# A nanobody interface on an archaeal DUF1917 protein

The binder covers a surface where strands bearing aromatic and basic side chains meet neighbouring loops and helices. The target is a DUF1917 domain-containing protein from a Candidatus Bathyarchaeota archaeon, and the binder is a 115-residue nanobody. Every structure and effect described here is computed rather than measured, with effects drawn from comparisons of predicted interfaces.

Target sequence: MIIDDPKNYWVWVRPSKPRHTRRGREAFTEYLQHFGKWLIFSRYRAYLEELAGKLDPYVEEGKISSVKYNREPSPFARGALVMCVYCDDREREKVWEILSSHGVTGRIWKYDCQTLVDWRPGGRLYEKAKGAEERARAHG

Starting nanobody: QVQLVESGGGLVQAGGSLRLSCAASGFTILQGNVYWYRQAPGKEREWVAAILEDGGRTEYADSVKGRFTISRDNAKNTVYLQMNSLKPEDTAVYYCYVDDAFDYWGQGTQVTVSA

Numbering is sequential along each chain and follows no antibody scheme. Residues belong to the binder unless marked as the target's. Each candidate is built on, and compared with, the working design, the best one up to that point.

## The CDR loops across the target surface

Candidate 1, Gly26 to Val with Tyr104 to Trp, is predicted to be inconsequential. Val26 in CDR1 reaches target Tyr9, where glycine had no steady partner, and Trp104 in CDR3 lies against target Phe76 as tyrosine did. The pose shifts, trading several contacts near target Phe28, Leu32 and Leu116 for others. The starting sequence remains the working design.

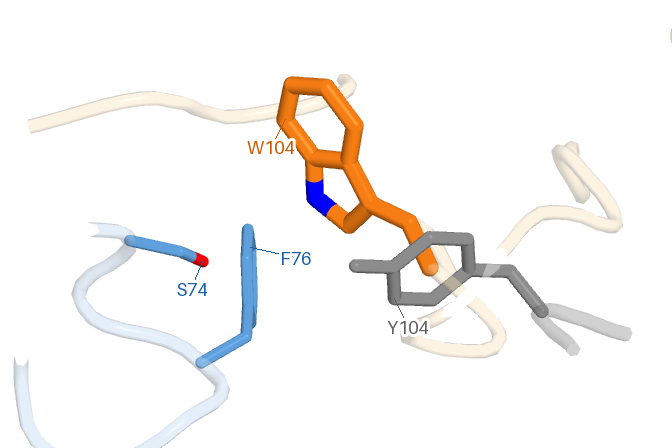
Tyr104 to Trp beside target Ser74 and Phe76, with the old side chain gray, the new one orange and target residues blue. Each close-up shows one of several predicted models, with close polar atoms joined by dashes; the discussion ignores those that don't recur across predictions.

Binding is evaluated for candidate 2, Phe102 to Glu, which is predicted to hurt it. Phe102 in CDR3 rests on a nonpolar patch of target Phe41, Phe76 and Ala77, whereas the glutamate variant yields no reliable pose. Removing the ring and placing a charge against this patch probably both carry a cost, and the mutation is dropped.

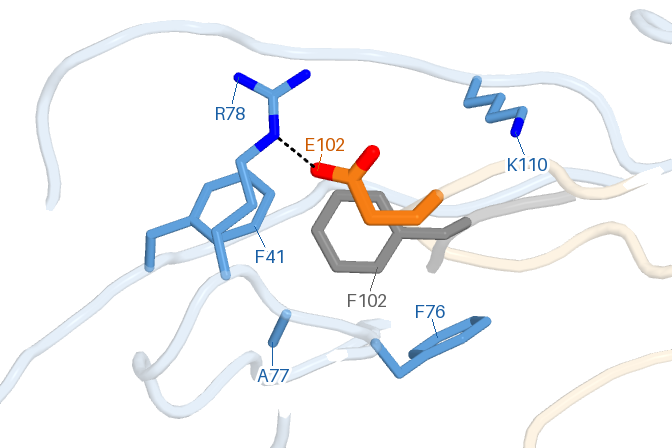
Phe102 to Glu with target Phe41, Phe76, Ala77, Arg78 and Lys110.

Should candidate 3, Asn33 to Lys with Gly56 to Asp, be adopted, the target is expected to be held more tightly. Asn33 in CDR1 had no steady partner, but lysine forms a salt bridge with target Asp112. Position 56 in CDR2 makes no lasting contact as either residue. Elsewhere, Asp100 pairs with target Lys68, Phe27 meets target Phe76 and Tyr37 meets target Thr115. The lysine's charge pair is a plausible cause, although the mutations are not tested separately. Both enter the working design.

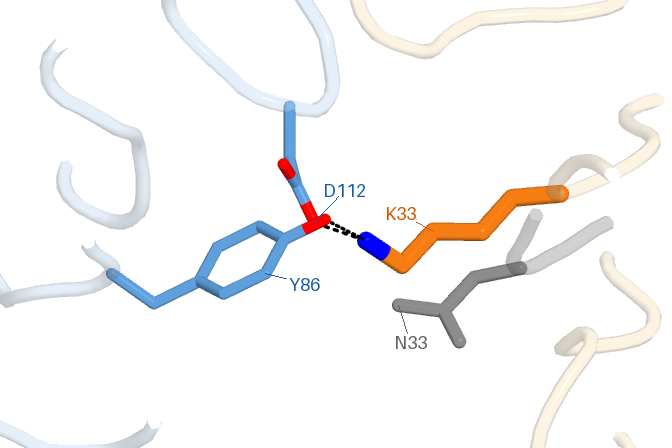
Asn33 to Lys with target Tyr86 and Asp112.

Candidate 4, Gly32 to Ala with Asp99 to Asn, is predicted to be beneficial. Asp99 in CDR3 paired with target Lys37 and Lys110 but also sat close to the like charge of target Asp112. Asparagine hydrogen-bonds to target Lys37 and the backbone of target Tyr111, suggesting that a neutral amide suits this mixed-charge site. Ala32 in CDR1, like glycine, has no steady contact here, though it could stiffen the loop and share the credit. Despite the loss of framework contacts with target Leu116 and Trp119, both mutations are carried forward.

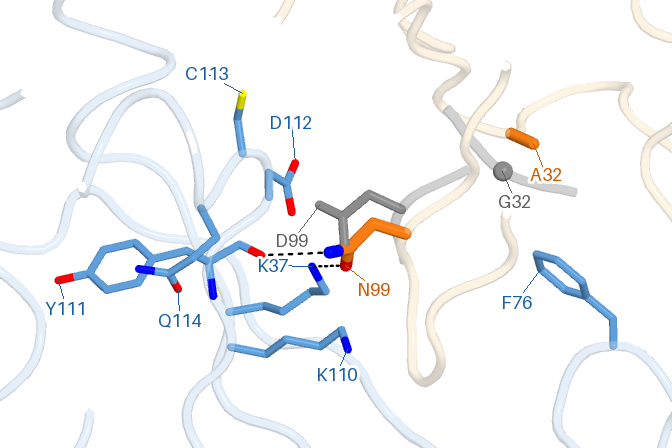
Asp99 to Asn and Gly32 to Ala with target Lys37, Phe76 and Lys110 through Gln114.

Binding is evaluated for candidate 5, Glu53 to Gln with Asp103 to Gln, and is predicted to suffer greatly. Glu53 in CDR2 lay against target Trp12 and paired with target Lys68, while Asp103 in CDR3 paired with target Lys110. With both acids neutralized, no dependable pose emerges. The missing salt bridges are the likely cause, in unknown proportions, and neither mutation is kept.

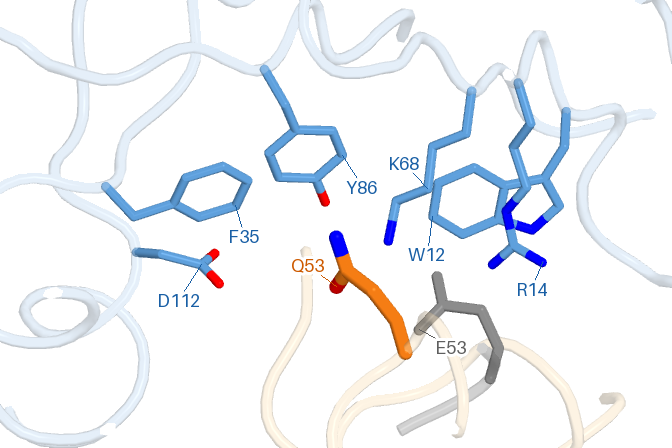
Glu53 to Gln with target Trp12, Arg14, Phe35, Lys68, Tyr86 and Asp112.

## Around the target's Phe76 loop

Should candidate 6, Tyr104 to Phe, be adopted, the target is expected to be held more weakly. In the working design, Tyr104 now both lies against target Phe76 and hydrogen-bonds to its backbone. Phenylalanine preserves only the packing, which suggests that the hydroxyl matters. The tryptophan tolerated in candidate 1 also has a polar group, but came with a second mutation and a different pose. Tyrosine stays.

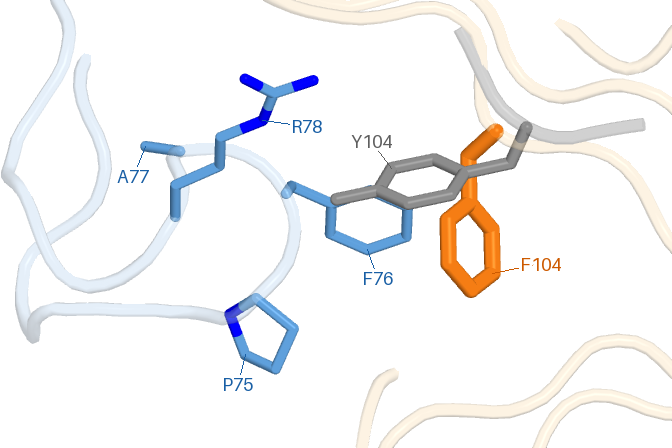
Tyr104 to Phe beside target Pro75, Phe76, Ala77 and Arg78.

Candidate 7, Phe102 to Trp, is predicted to be detrimental. Phenylalanine at this stage touches target Phe41, Ala77 and Arg78. Tryptophan exchanges the last of these for target Phe76, and backbone hydrogen bonds appear between positions 101 and 102 and target Lys110, while Asp100 loses touch with target Phe76. These contacts do not clearly explain the decline, though the larger ring may displace CDR3. Phenylalanine is retained.

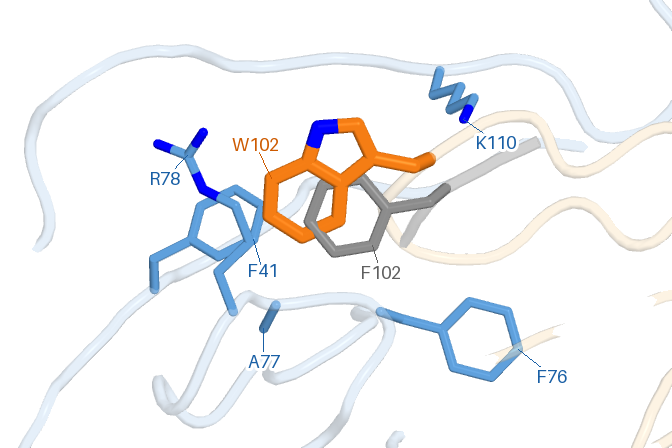
Phe102 to Trp with target Phe41, Phe76, Ala77, Arg78 and Lys110.

Binding is evaluated for candidate 8, Gln31 to Trp, which is predicted to help it. In the working design, this CDR1 glutamine touched and hydrogen-bonded to target Asn8. Tryptophan instead packs against target Tyr9 and Phe76 and makes a backbone hydrogen bond with target Trp10, while Tyr104 gains a hydrogen bond to target Arg78. The broad indole appears well suited to bridging two aromatic residues on separate target loops. Trp31 joins the working design.

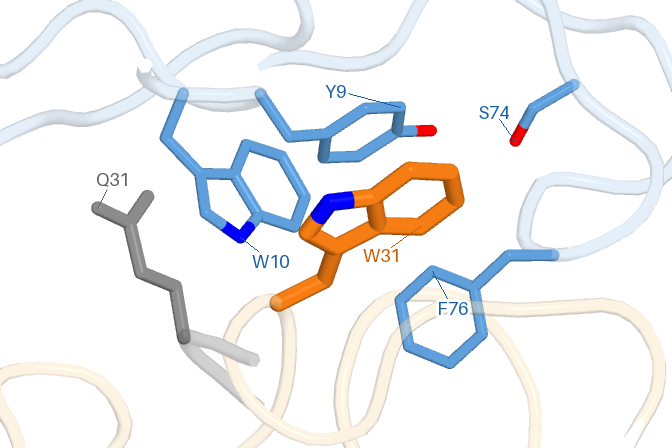
Gln31 to Trp with target Tyr9, Trp10, Ser74 and Phe76, the old binder laid onto the new pose.

Should candidate 9, Ile29 to Leu with Thr58 to Val, be adopted, the target is expected to be held much more weakly. Neither position, in CDR1 and CDR2 respectively, has a steady target contact before or after. Yet Trp31 and Ala32 both lose target Phe76, Trp31 picks up target Asn8, and Tyr37 leaves target Thr115. The effect seems indirect, perhaps through loop shape, and the pair is discarded.

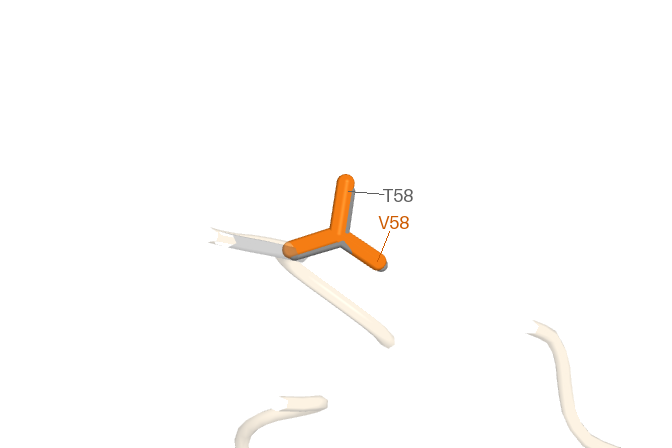
Thr58 to Val, with the old binder laid onto the new pose and no target residue close enough to draw.

## CDR3 and the neighbouring loops

Candidate 10, Tyr35 to Asn with Asn99 to Ile, is predicted to be strongly detrimental. Tyr35 in CDR1 only grazed target Asp112, but Asn99 hydrogen-bonded to target Lys37 and the Tyr111 backbone and lay against target Lys110. The variant has no credible pose. An isoleucine side chain cannot supply those bonds, although losing the tyrosine ring may also contribute. Neither mutation is retained.

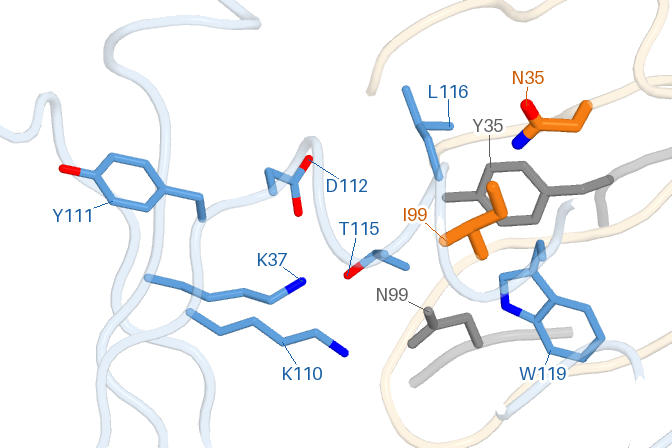
Asn99 to Ile and Tyr35 to Asn with target Lys37, Lys110, Tyr111, Asp112, Thr115, Leu116 and Trp119.

Binding is evaluated for candidate 11, Gly26 to Ser with Tyr104 to Phe, and is predicted to weaken. Serine loses glycine's slight contact with target Pro75 and Phe76. Phe104 still lies on target Phe76 but forfeits the hydrogen bonds to that residue's backbone and to target Arg78. Leu52 gains contact with target Phe28, yet the result echoes candidate 6, and the working design is unchanged.

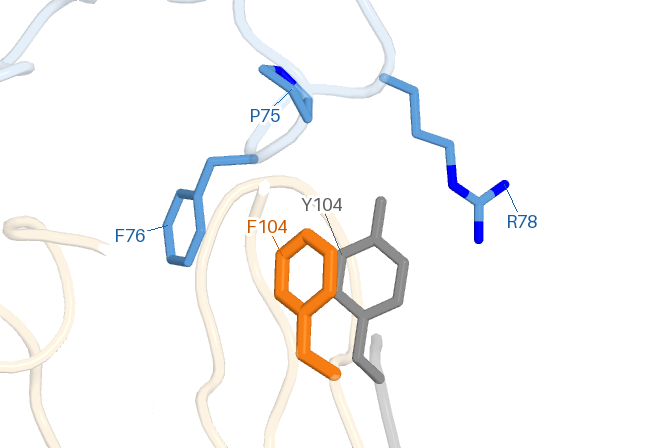
Tyr104 to Phe beside target Pro75, Phe76 and Arg78.

Should candidate 12, Asn99 to Met with Asp100 to Lys, be adopted, a far weaker hold on the target is expected. Asp100 in CDR3 lay against target Trp10 and Phe76 and paired with target Lys68. Lysine would bring a like charge to that partner, while methionine removes the hydrogen-bonding amide next door. Either could explain why no reliable pose is found, and both are set aside.

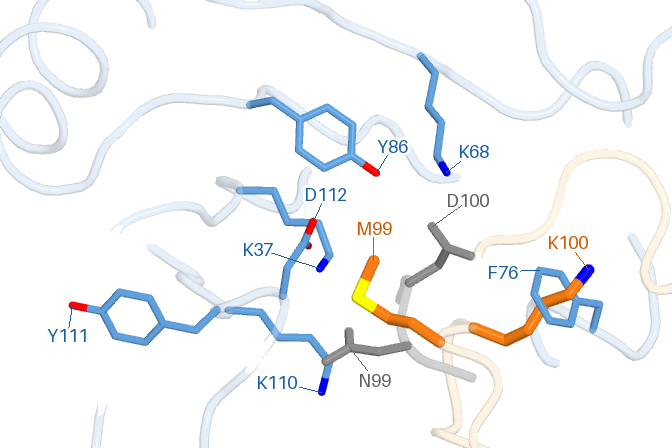
Asp100 to Lys and Asn99 to Met, laid onto the earlier pose, with target Lys37, Lys68, Phe76, Tyr86, Lys110, Tyr111 and Asp112.

Candidate 13, Leu52 to Asp with Asp100 to Ile, is predicted to be highly detrimental. Leu52 in CDR2 just brushed target Arg23, and aspartate finds no steady partner. Ile100 keeps the packing on target Trp10 and Phe76 but cannot pair with target Lys68. Tyr104 also loses its contacts with target Phe76 and Arg78, while Tyr37 gains target Gln114. Packing alone seems insufficient at position 100, though the second mutation clouds that reading. The pair is dropped.

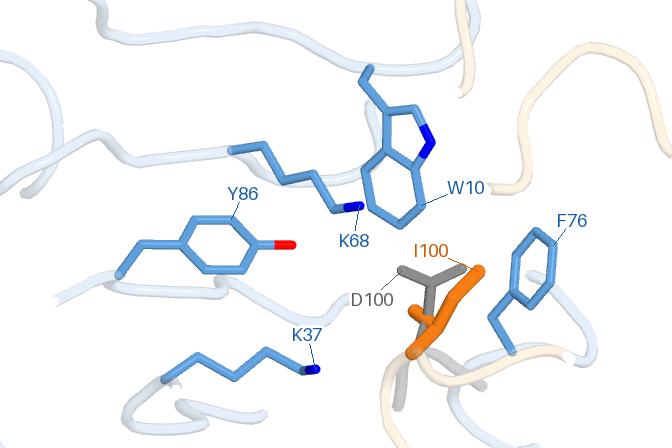
Asp100 to Ile with target Trp10, Lys37, Lys68, Phe76 and Tyr86.

Binding is evaluated for candidate 14, Ile29 to Leu alone, which is predicted to hurt it severely. Again neither residue has a steady target contact, and again Trp31 and Ala32 lose target Phe76. The bond from Tyr104 to target Arg78 also disappears. This mutation could therefore account for the result of candidate 9 by itself. Isoleucine's branching close to the backbone may hold CDR1 in shape, and it stays.

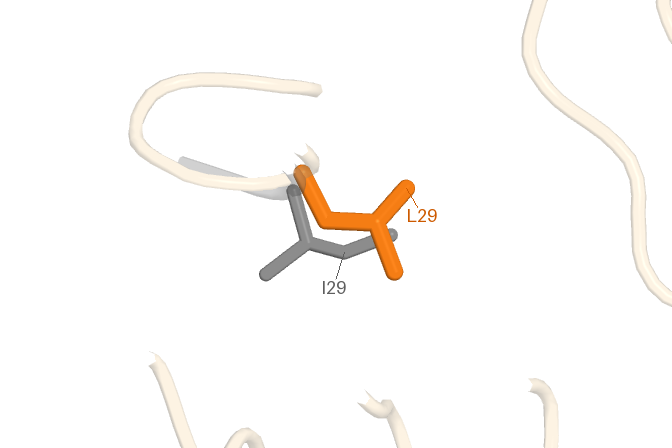
Ile29 to Leu, with the old binder laid onto the new pose and no target residue close enough to draw.

## Opposite the target's charged residues

Should candidate 15, Tyr35 to Arg with Asp103 to Ser, be adopted, the target is expected to be held far more weakly. Arginine replaces a ring lying near target Asp112, where a positive charge might seem attractive, but serine gives up the salt bridge to target Lys110. No trustworthy pose results, so neither mutation can be judged individually, and neither is kept.

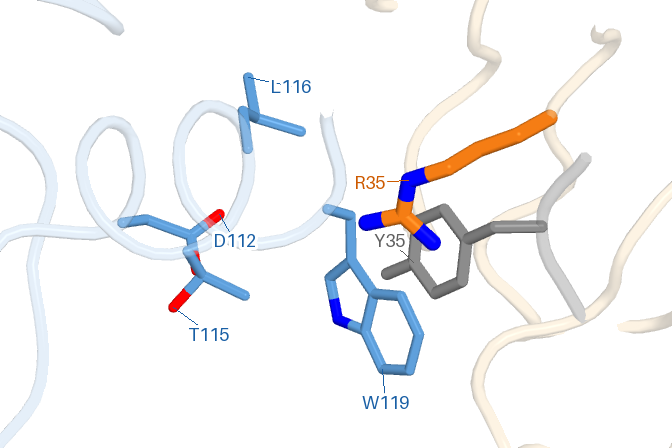
Tyr35 to Arg with target Asp112, Thr115, Leu116 and Trp119.

Candidate 16, Tyr35 to Ser with Asp103 to Tyr, is predicted to be severely detrimental. It removes the ring near target Asp112 and puts a bulky, neutral side chain in place of the acid facing target Lys110. The pose is again unresolved. Loss of that acid is a feature shared with candidates 5 and 15, and this pair is also discarded.

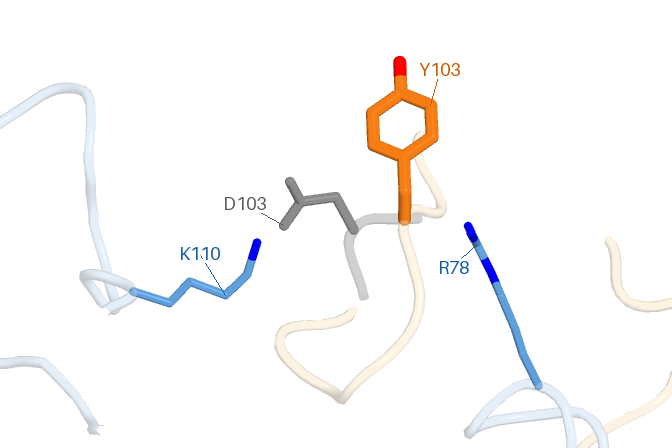
Asp103 to Tyr, laid onto the earlier pose, with target Arg78 and Lys110.

Binding is evaluated for candidate 17, Asp103 to His, and is predicted to fall sharply. Histidine offers no negative charge to target Lys110, and this single mutation leaves no reliable pose. Since glutamine, serine and tyrosine fare similarly in their pairs, the carboxylate is probably what this position requires. Aspartate is retained.

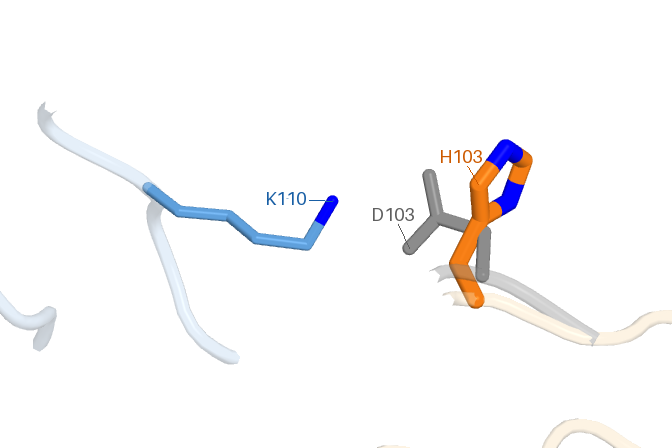
Asp103 to His, laid onto the earlier pose, with target Lys110.

Should candidate 18, Asp100 to Gln, be adopted, the target is expected to be held much less tightly. The longer, neutral amide cannot reproduce the salt bridge with target Lys68 that aspartate makes while lying against target Trp10 and Phe76, and no convincing pose is found. Together with the lysine and isoleucine variants, this points to a need for negative charge. The mutation is not kept.

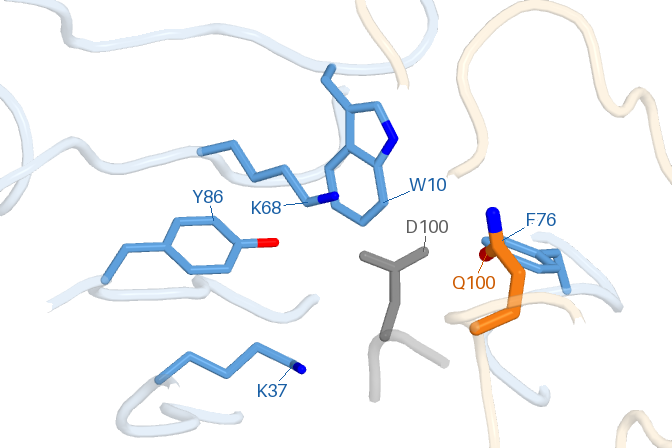
Asp100 to Gln, laid onto the earlier pose, with target Trp10, Lys37, Lys68, Phe76 and Tyr86.

## The interface as a whole

The best design is candidate 8, which carries Gln31 to Trp, Gly32 to Ala, Asn33 to Lys, Gly56 to Asp and Asp99 to Asn. It is predicted to bind far better than the starting nanobody, and its interface is modelled with moderate confidence.

Final sequence: QVQLVESGGGLVQAGGSLRLSCAASGFTILWAKVYWYRQAPGKEREWVAAILEDGDRTEYADSVKGRFTISRDNAKNTVYLQMNSLKPEDTAVYYCYVNDAFDYWGQGTQVTVSA

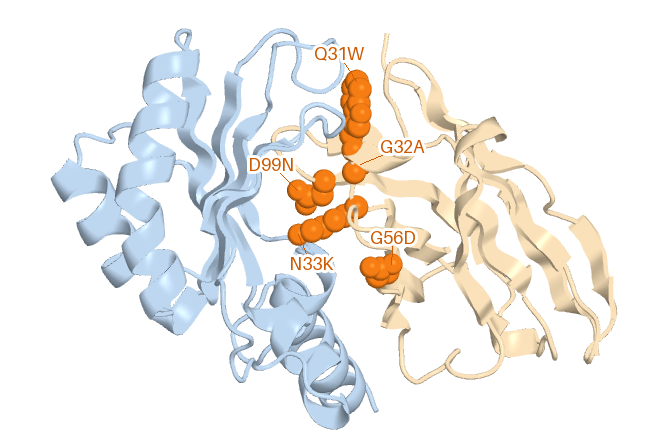
The whole final complex, with the target pale blue, the binder pale orange and side chains that differ from the start as orange spheres.

The predictions favor aromatic packing around the target's Phe76 loop. Trp31 bridges target Tyr9 and Phe76, Phe102 covers target Phe41 and Ala77, and Tyr104 combines a ring on target Phe76 with hydrogen bonds to the loop. Framework Trp47, never varied, covers target Phe28 and Leu32.

They also favor closely matched charges, above all Asp100 opposite target Lys68 and Asp103 opposite target Lys110. On evidence from paired mutations only, they support an acid at 53 near target Lys68, lysine at 33 facing target Asp112, and a neutral, hydrogen-bonding amide at 99 between target Lys37 and Asp112.

The changes to avoid, by these predictions, are removing the acid at 100 or 103, placing glutamate or tryptophan at 102, and stripping the hydroxyl from Tyr104. Nonpolar residues at 99 and replacements of Tyr35 are also suspect, though never tested alone. Ile29 is best preserved, since even leucine there is predicted to pull CDR1 off target Phe76.